The target is a sugar diacid recognition domain-containing protein.

Target sequence: MKRAAQGERGKALYRLSKKQAQMIVDKMMEDIPYNINIMNEKGIIIGSGDPKRIGTLHKGAVEAIKKLKMVTIYEDNKNEKKGTNEPIIIDNQVVGVIGITGEPEEVNRKDNSVITD

Starting nanobody, numbered sequentially along the chain: EVQLVESGGGLVQPGGSLRLSCAASGRTGDLDVMAWFRQAPGQEREFVAGIIWEIESPLYADSVRGRFTNSRDNSKNTLYLQMNSLRAEDTAVYYCAAVQPEGVFDFRNSEYYNYWGQGTLVTVSS

The two are predicted to dock like this:
């Protein structure tokens, strides 16, 4: 995590850059077959497997920031899509959110298939 | 249903300050984002500033960053826009807008906002 700027003397401020976010997305998508979004501390997408989404606000990320914990969506609804949104917290500061958009049933089915083999 | 009422517009000299207010009433618990848009004669509405209500996180257009400050008063469901260092190009009708978005949305695009106020005129002139 890159420190963006030092405010007043002795204070540390953490900010996730667009470059860092996109590097994380690219690396994770080498190993994970789902779309990955990285949002900043405001819930704005700053890295994505879908470049068209960059710069837009993610409702699920805002919820994760407010609750300070992972938000899992099992079914599509008016304001949210299936997937997970995990806040990235450093020194009690939310610096971003990792969002994985995908079908929870598909993930569960893959786990069962491995076991029964 | 949500109703939005703007106030605080007026005439001010360059370098001056104004504070706009937008009072929200009705089903305000469903709102996720409130924003200010402005429209100058012959131009399209453009995003100025907004706030992500749940986390009190401000959003700014690059043209106003550092000069304008959004804030909210949750007890009154009111969005404020403090406008400092005003310039002639800030002259416009300022509109308050609000939305309960689904999923991912472009907060700068006025077409995504469901509720609009009547507008308040800000004139920056010598």

All structures and binding effects described here are computed predictions, not measurements.

## Mutant 1: I55W

Binder I55, in CDR2, rests against target K42, V62, I65 and K66. With I55W, the modelled complex seems far more loosely bound. No reliable pose emerges, perhaps because tryptophan is too bulky for the space isoleucine fills. The starting design remains the incumbent, the best so far.

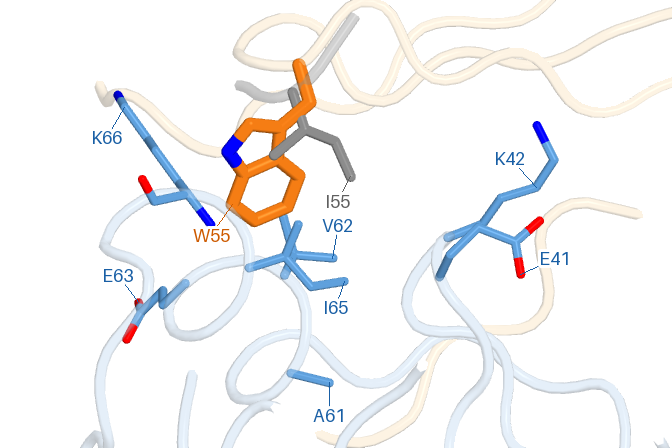
I55W laid onto the incumbent's pose near target K42, V62, I65 and K66, with the old side chain gray, the new one orange and target residues blue. These views use one predicted model apiece and draw its polar contacts as dashes; the text follows the consensus of the predictions, so the two can differ.

## Mutant 2: V33S+V104K+F107T

In CDR1, V33 grazes target L57, while CDR3's V104 and F107 lie against target H58 and I44, respectively. Predicted affinity drops sharply, and the binder cannot be placed with confidence. Making these hydrophobic side chains polar may undo their packing, though no single edit can be blamed.

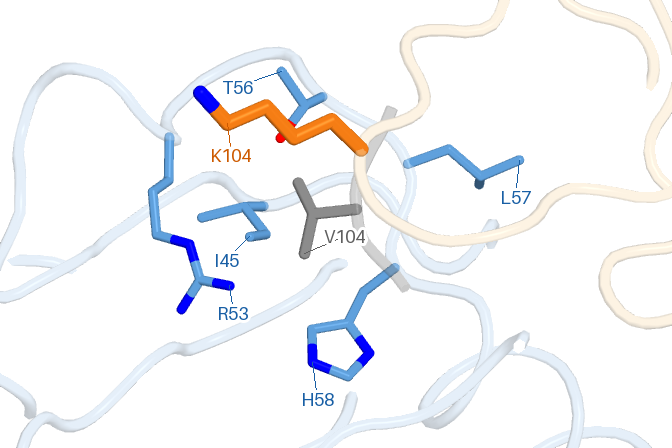
V104K laid onto the incumbent's pose near target R53, T56 and H58.

## Mutant 3: P58I

The backbone of P58, in CDR2, hydrogen-bonds to target K42. The prediction places P58I far below the incumbent, with no dependable pose. Isoleucine may disturb the local backbone shape or fit poorly here.

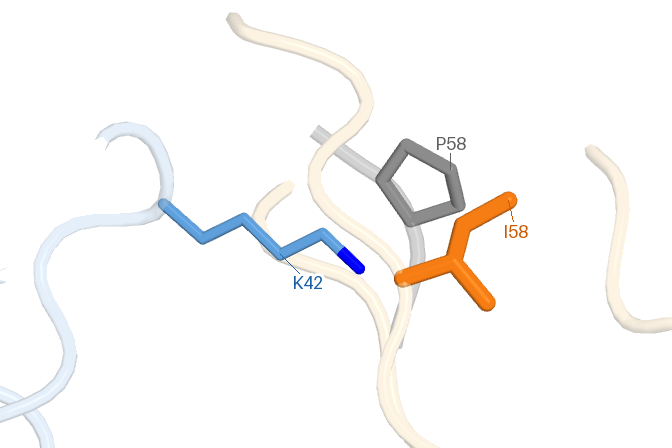
P58I beside target K42.

## Mutant 4: D32E+I55Y+L59F

D32, in CDR1, forms a salt bridge with target K59. Binder I55 nestles among target K42, V62, I65 and K66, and binder L59 brushes target K42 and I44. Placed in the incumbent, these edits shift predicted binding very unfavorably. The pose is unresolved. An aromatic at position 55 is again suspect, although all three side chains grow.

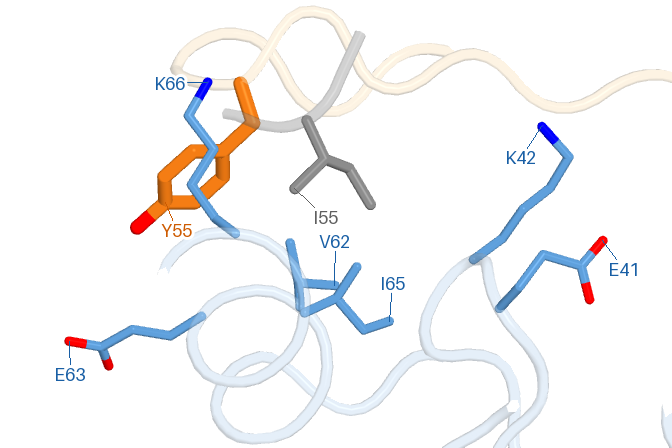
I55Y among target K42, V62, I65 and K66.

## Mutant 5: G103A

G103, in CDR3, shares a backbone-to-backbone hydrogen bond with target K59. G103A yields a binder expected to grip about as firmly as the incumbent. Alanine keeps that bond, adds another to the backbone of target N79, and leans on target N79 and E80. A methyl group apparently fits, but the added contacts bring no clear gain, and the edit is not kept.

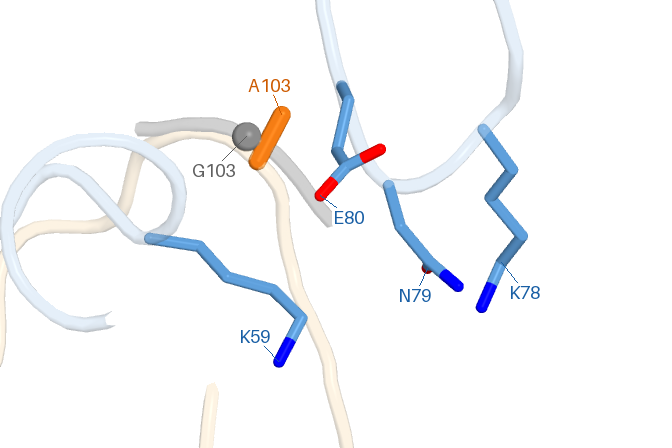
G103A near target K59, N79 and E80.

## Mutant 6: E54L+E102D+F105L

E54, in CDR2, only skims target V62, E63 and K66. In CDR3, E102 grazes target K78 and N79, while F105 lies against target L57 and bonds with its backbone. The combined change helps predicted binding, and this mutant becomes the incumbent.

Binder L54 now settles against V62, E63 and K66 on the target helix. L105 preserves both interactions with target L57, and D102 lightly touches target N77, K78 and E80. Leucine at 54 plausibly adds hydrophobic contact while removing a negative charge near target E63, but its contribution is not isolated.

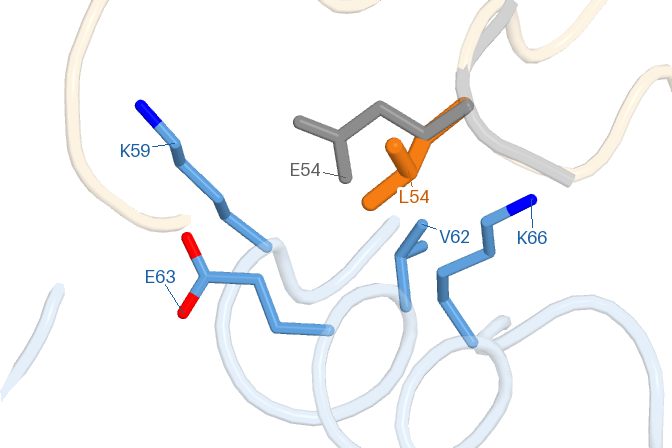
E54L beside target V62, E63 and K66.

## Mutant 7: D102E+V104T+F107Y

Binder D102 skirts the target loop around K78, V104 contacts target T56, H58 and N79, and F107 rests on target I44. With these edits, the modelled complex seems about as tightly bound.

E102 forms a salt bridge with target K78, T104 hydrogen-bonds to target R53 while touching T56, and Y107 stays on target I44. The new polar bonds may merely offset the lost packing against target H58 and N79. None of the edits is carried forward.

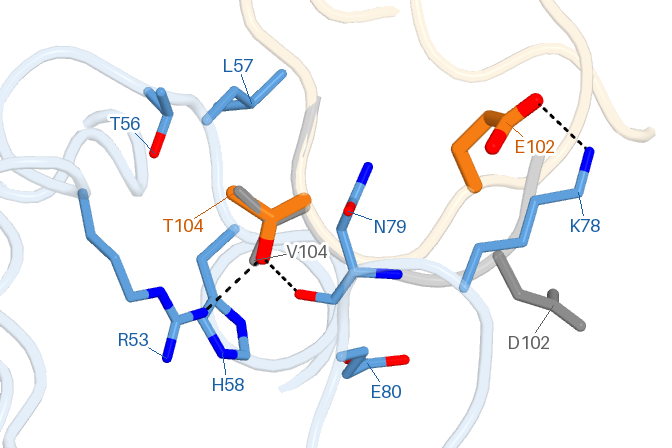
V104T and D102E near target R53, T56, H58 and K78.

## Mutant 8: I52V+L59F+V104F

I52, in CDR2, sits against target K42, L57 and V62. Binder L59 just reaches target K42 and I44, and V104 meets target T56, H58 and N79. Computed affinity falls steeply, leaving no trustworthy pose. Shortening I52 could open a gap, and either phenylalanine could crowd the interface, but these effects cannot be separated.

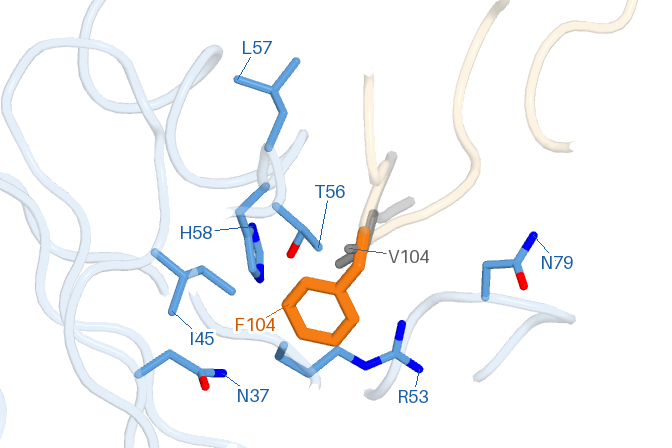
V104F near target T56, H58 and N79.

## Mutant 9: P58T

Binder P58 holds target K42 through a backbone hydrogen bond. The prediction puts P58T roughly level with the incumbent, which stays.

Threonine retains that bond, although binder S57 loses its own bond to target K42, L54 loses contact with target E63, and V104 with target T56. Proline thus seems dispensable. Since threonine and isoleucine both branch near the backbone, the earlier P58I result may reflect isoleucine's greater size or lack of polarity.

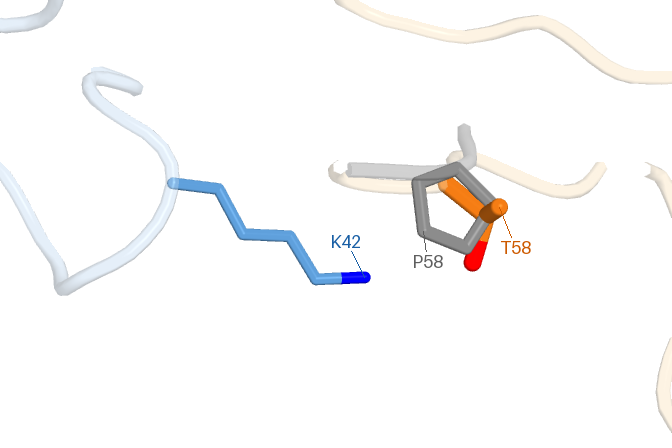
P58T beside target K42.

## Mutant 10: Y112F

Y112, in CDR3, makes only glancing contact with target N79. Placed in the incumbent, Y112F leaves predicted binding about where it was. Phenylalanine has no persistent target contact, suggesting that the tyrosine hydroxyl contributes little. The edit is not kept.

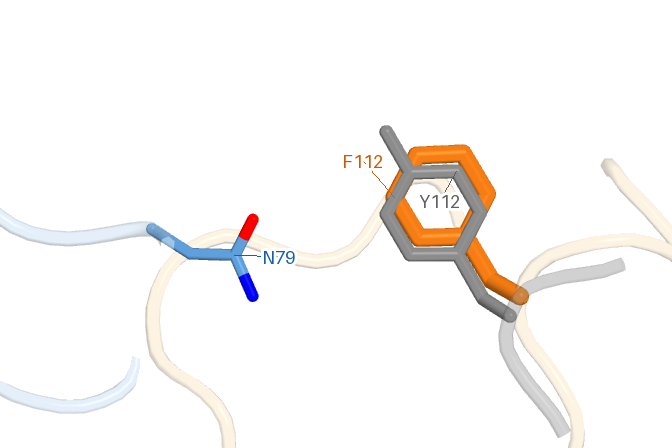
Y112F near target N79.

## Mutant 11: L54I+D102S+G103N

Binder L54 lies on the target helix, D102 grazes the target loop around K78, and G103 bonds with the backbone of target K59. These edits yield a binder expected to grip far less firmly, with no reliable pose. Altered branching at 54, lost charge at 102 or added bulk at 103 could each contribute.

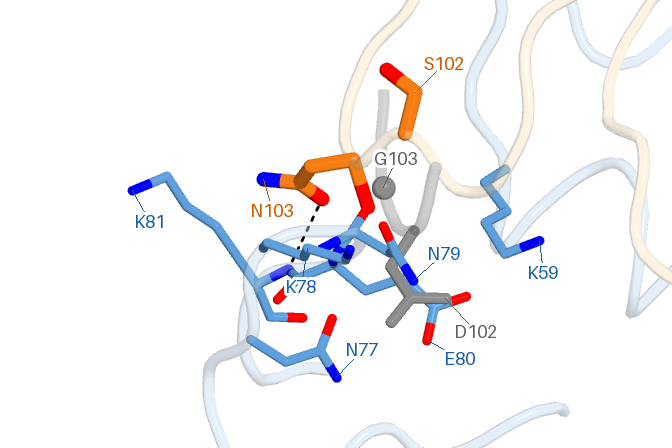
G103N and D102S near target K59, K78, N79 and E80.

## Mutant 12: S57T

S57, in CDR2, hydrogen-bonds to target K42. The S57T change hurts predicted binding.

Threonine touches target K42 without that bond. Binder P58 also loses its backbone bond to this lysine, and V104 parts from target T56. P58T gave up the serine bond and the T56 contact at no clear cost, so the likelier cause is losing the backbone bond, or both bonds together.

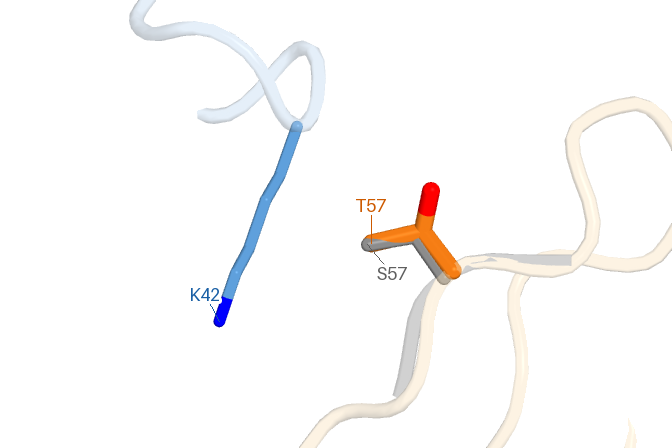
S57T beside target K42.

## Mutant 13: L54F

Binder L54 fits against target V62, E63 and K66. With L54F, the modelled complex seems much more loosely bound, and its pose is uncertain. Hydrophobicity alone appears insufficient here, as a broad, rigid ring may not follow the helix surface the way leucine does.

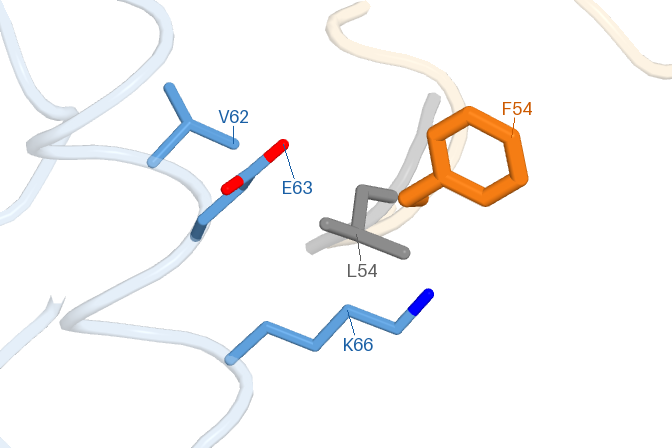
L54F beside target V62, E63 and K66.

## Mutant 14: D102K

Binder D102 has only faint contact with target N77, K78 and E80. Predicted affinity is sharply down for D102K, and no convincing pose remains. Such light contacts do not explain the loss, but charge acts over a distance, and lysine may be repelled by target K78 and K59.

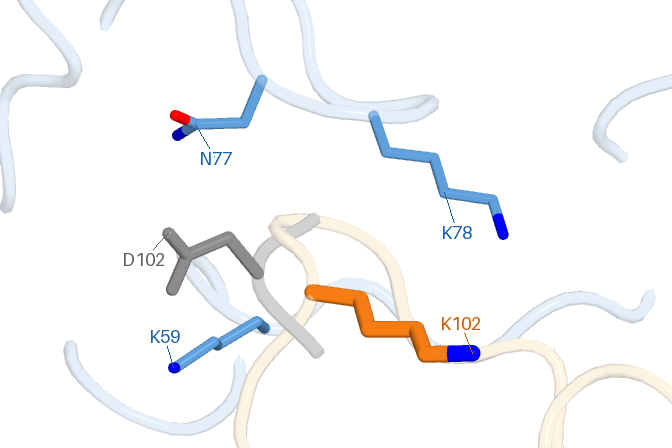
D102K laid onto the incumbent's pose near target K59, N77 and K78.

## Mutant 15: P101V

P101, in CDR3, scarcely reaches target K59. The prediction places P101V above the incumbent, and the edit is carried forward.

V101 both presses against target K59 and hydrogen-bonds to it through the binder backbone. Binder D102 now makes a backbone bond to target N79, while V104 loses contact with target T56. Removing the proline ring probably lets the loop settle closer around the target lysine.

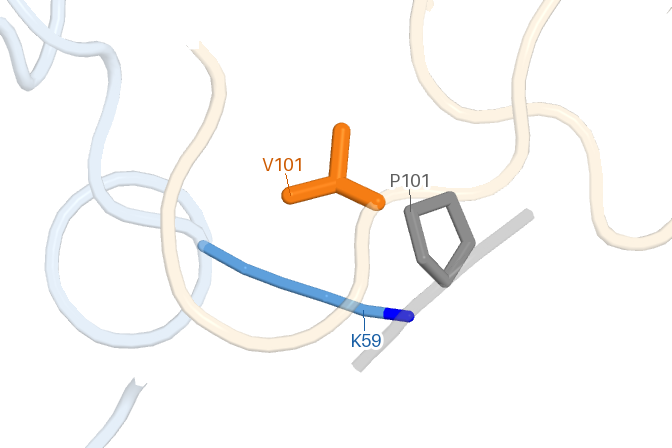
P101V beside target K59.

## Mutant 16: L54F+D102S+V104P

Binder L54 contacts the target helix, D102 bonds to target N79, and V104 rests against target H58 and N79. Placed in the new incumbent, these edits shift computed binding strongly for the worse. The pose is unresolved. L54F was very damaging alone and may be sufficient, leaving the effects of the other edits unknown.

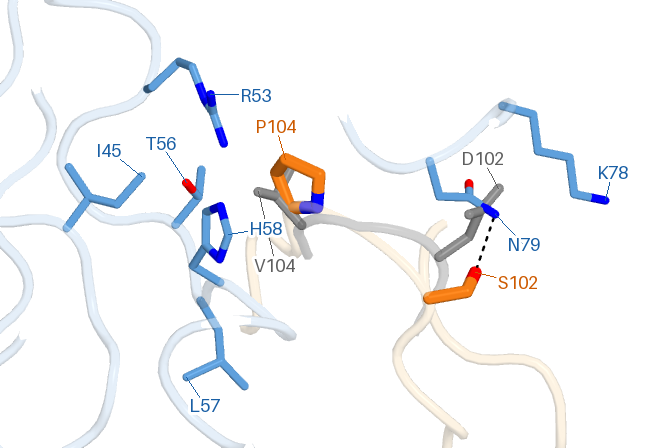
V104P and D102S near target H58, K78 and N79.

## Mutant 17: D32N+L54R+G103R

Binder D32 and G103 hold target K59 by a salt bridge and a backbone bond, respectively, while L54 meets target V62, E63 and K66. These edits yield a binder predicted to grip far more weakly, with no dependable pose. Each makes the binder more positive near a target lysine, so repulsion is plausible, as is crowding by the arginines.

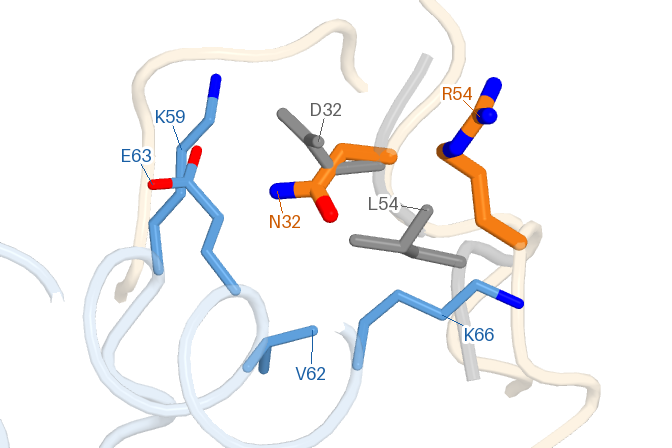
L54R and D32N laid onto the incumbent's pose near target K59, V62, E63 and K66.

## Mutant 18: F107Y

Binder F107 lies against I44 on a target strand. The F107Y change is about neutral for predicted binding. Tyrosine keeps the same contact, suggesting that the ring does the work and the hydroxyl is merely tolerated. The incumbent stays.

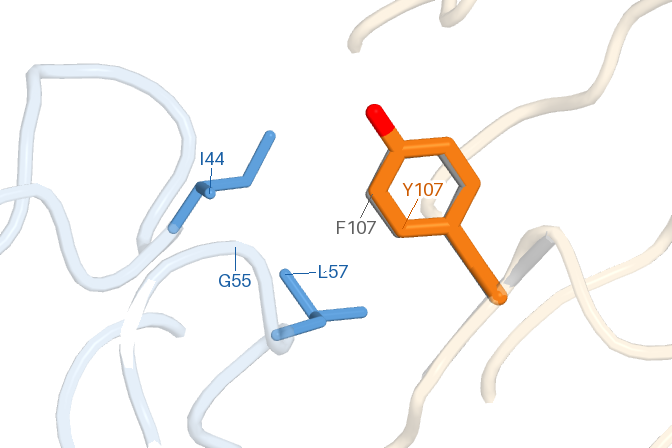
F107Y near target I44, G55 and L57.

## What the predictions favor

The best design carries E54L+P101V+E102D+F105L, from mutants 6 and 15. Its predicted binding is far better than that of the starting design, and its interface is modelled with moderate confidence.

Final sequence: EVQLVESGGGLVQPGGSLRLSCAASGRTGDLDVMAWFRQAPGQEREFVAGIIWLIESPLYADSVRGRFTNSRDNSKNTLYLQMNSLRAEDTAVYYCAAVQVDGVLDFRNSEYYNYWGQGTLVTVSS

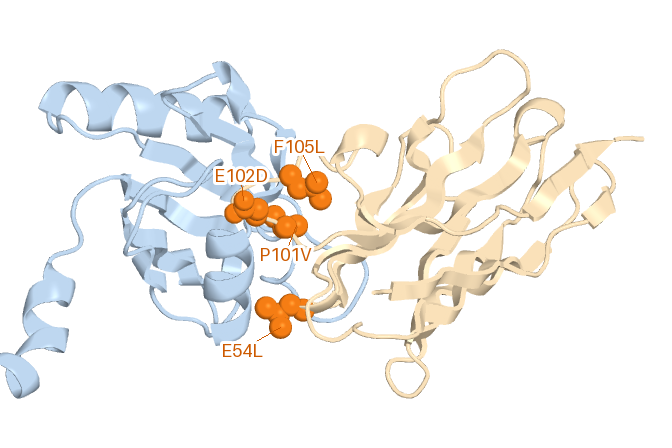
The whole final complex, with the target pale blue, the binder pale orange and side chains that differ from the start as orange spheres.

In CDR2, the predictions favor medium aliphatic side chains, with I52, L54 and I55 covering the area around target V62. Binder S57 and P58 hydrogen-bond to target K42, and the backbone bond from position 58 seems particularly worth preserving.

Target K59 is held by the negative charge of binder D32, by V101 and by the backbone of position 103, where glycine or alanine fits. An acidic residue appears to suit binder position 102. Further along CDR3, V104 meets target H58 and N79, L105 pairs with the backbone of target L57, and either phenylalanine or tyrosine at 107 covers target I44.

The predictions argue against aromatic bulk at binder positions 54 and 55, threonine at 57, isoleucine at 58 and lysine at 102. Larger residues at 103 and 104 also look risky, though they appear only alongside other edits.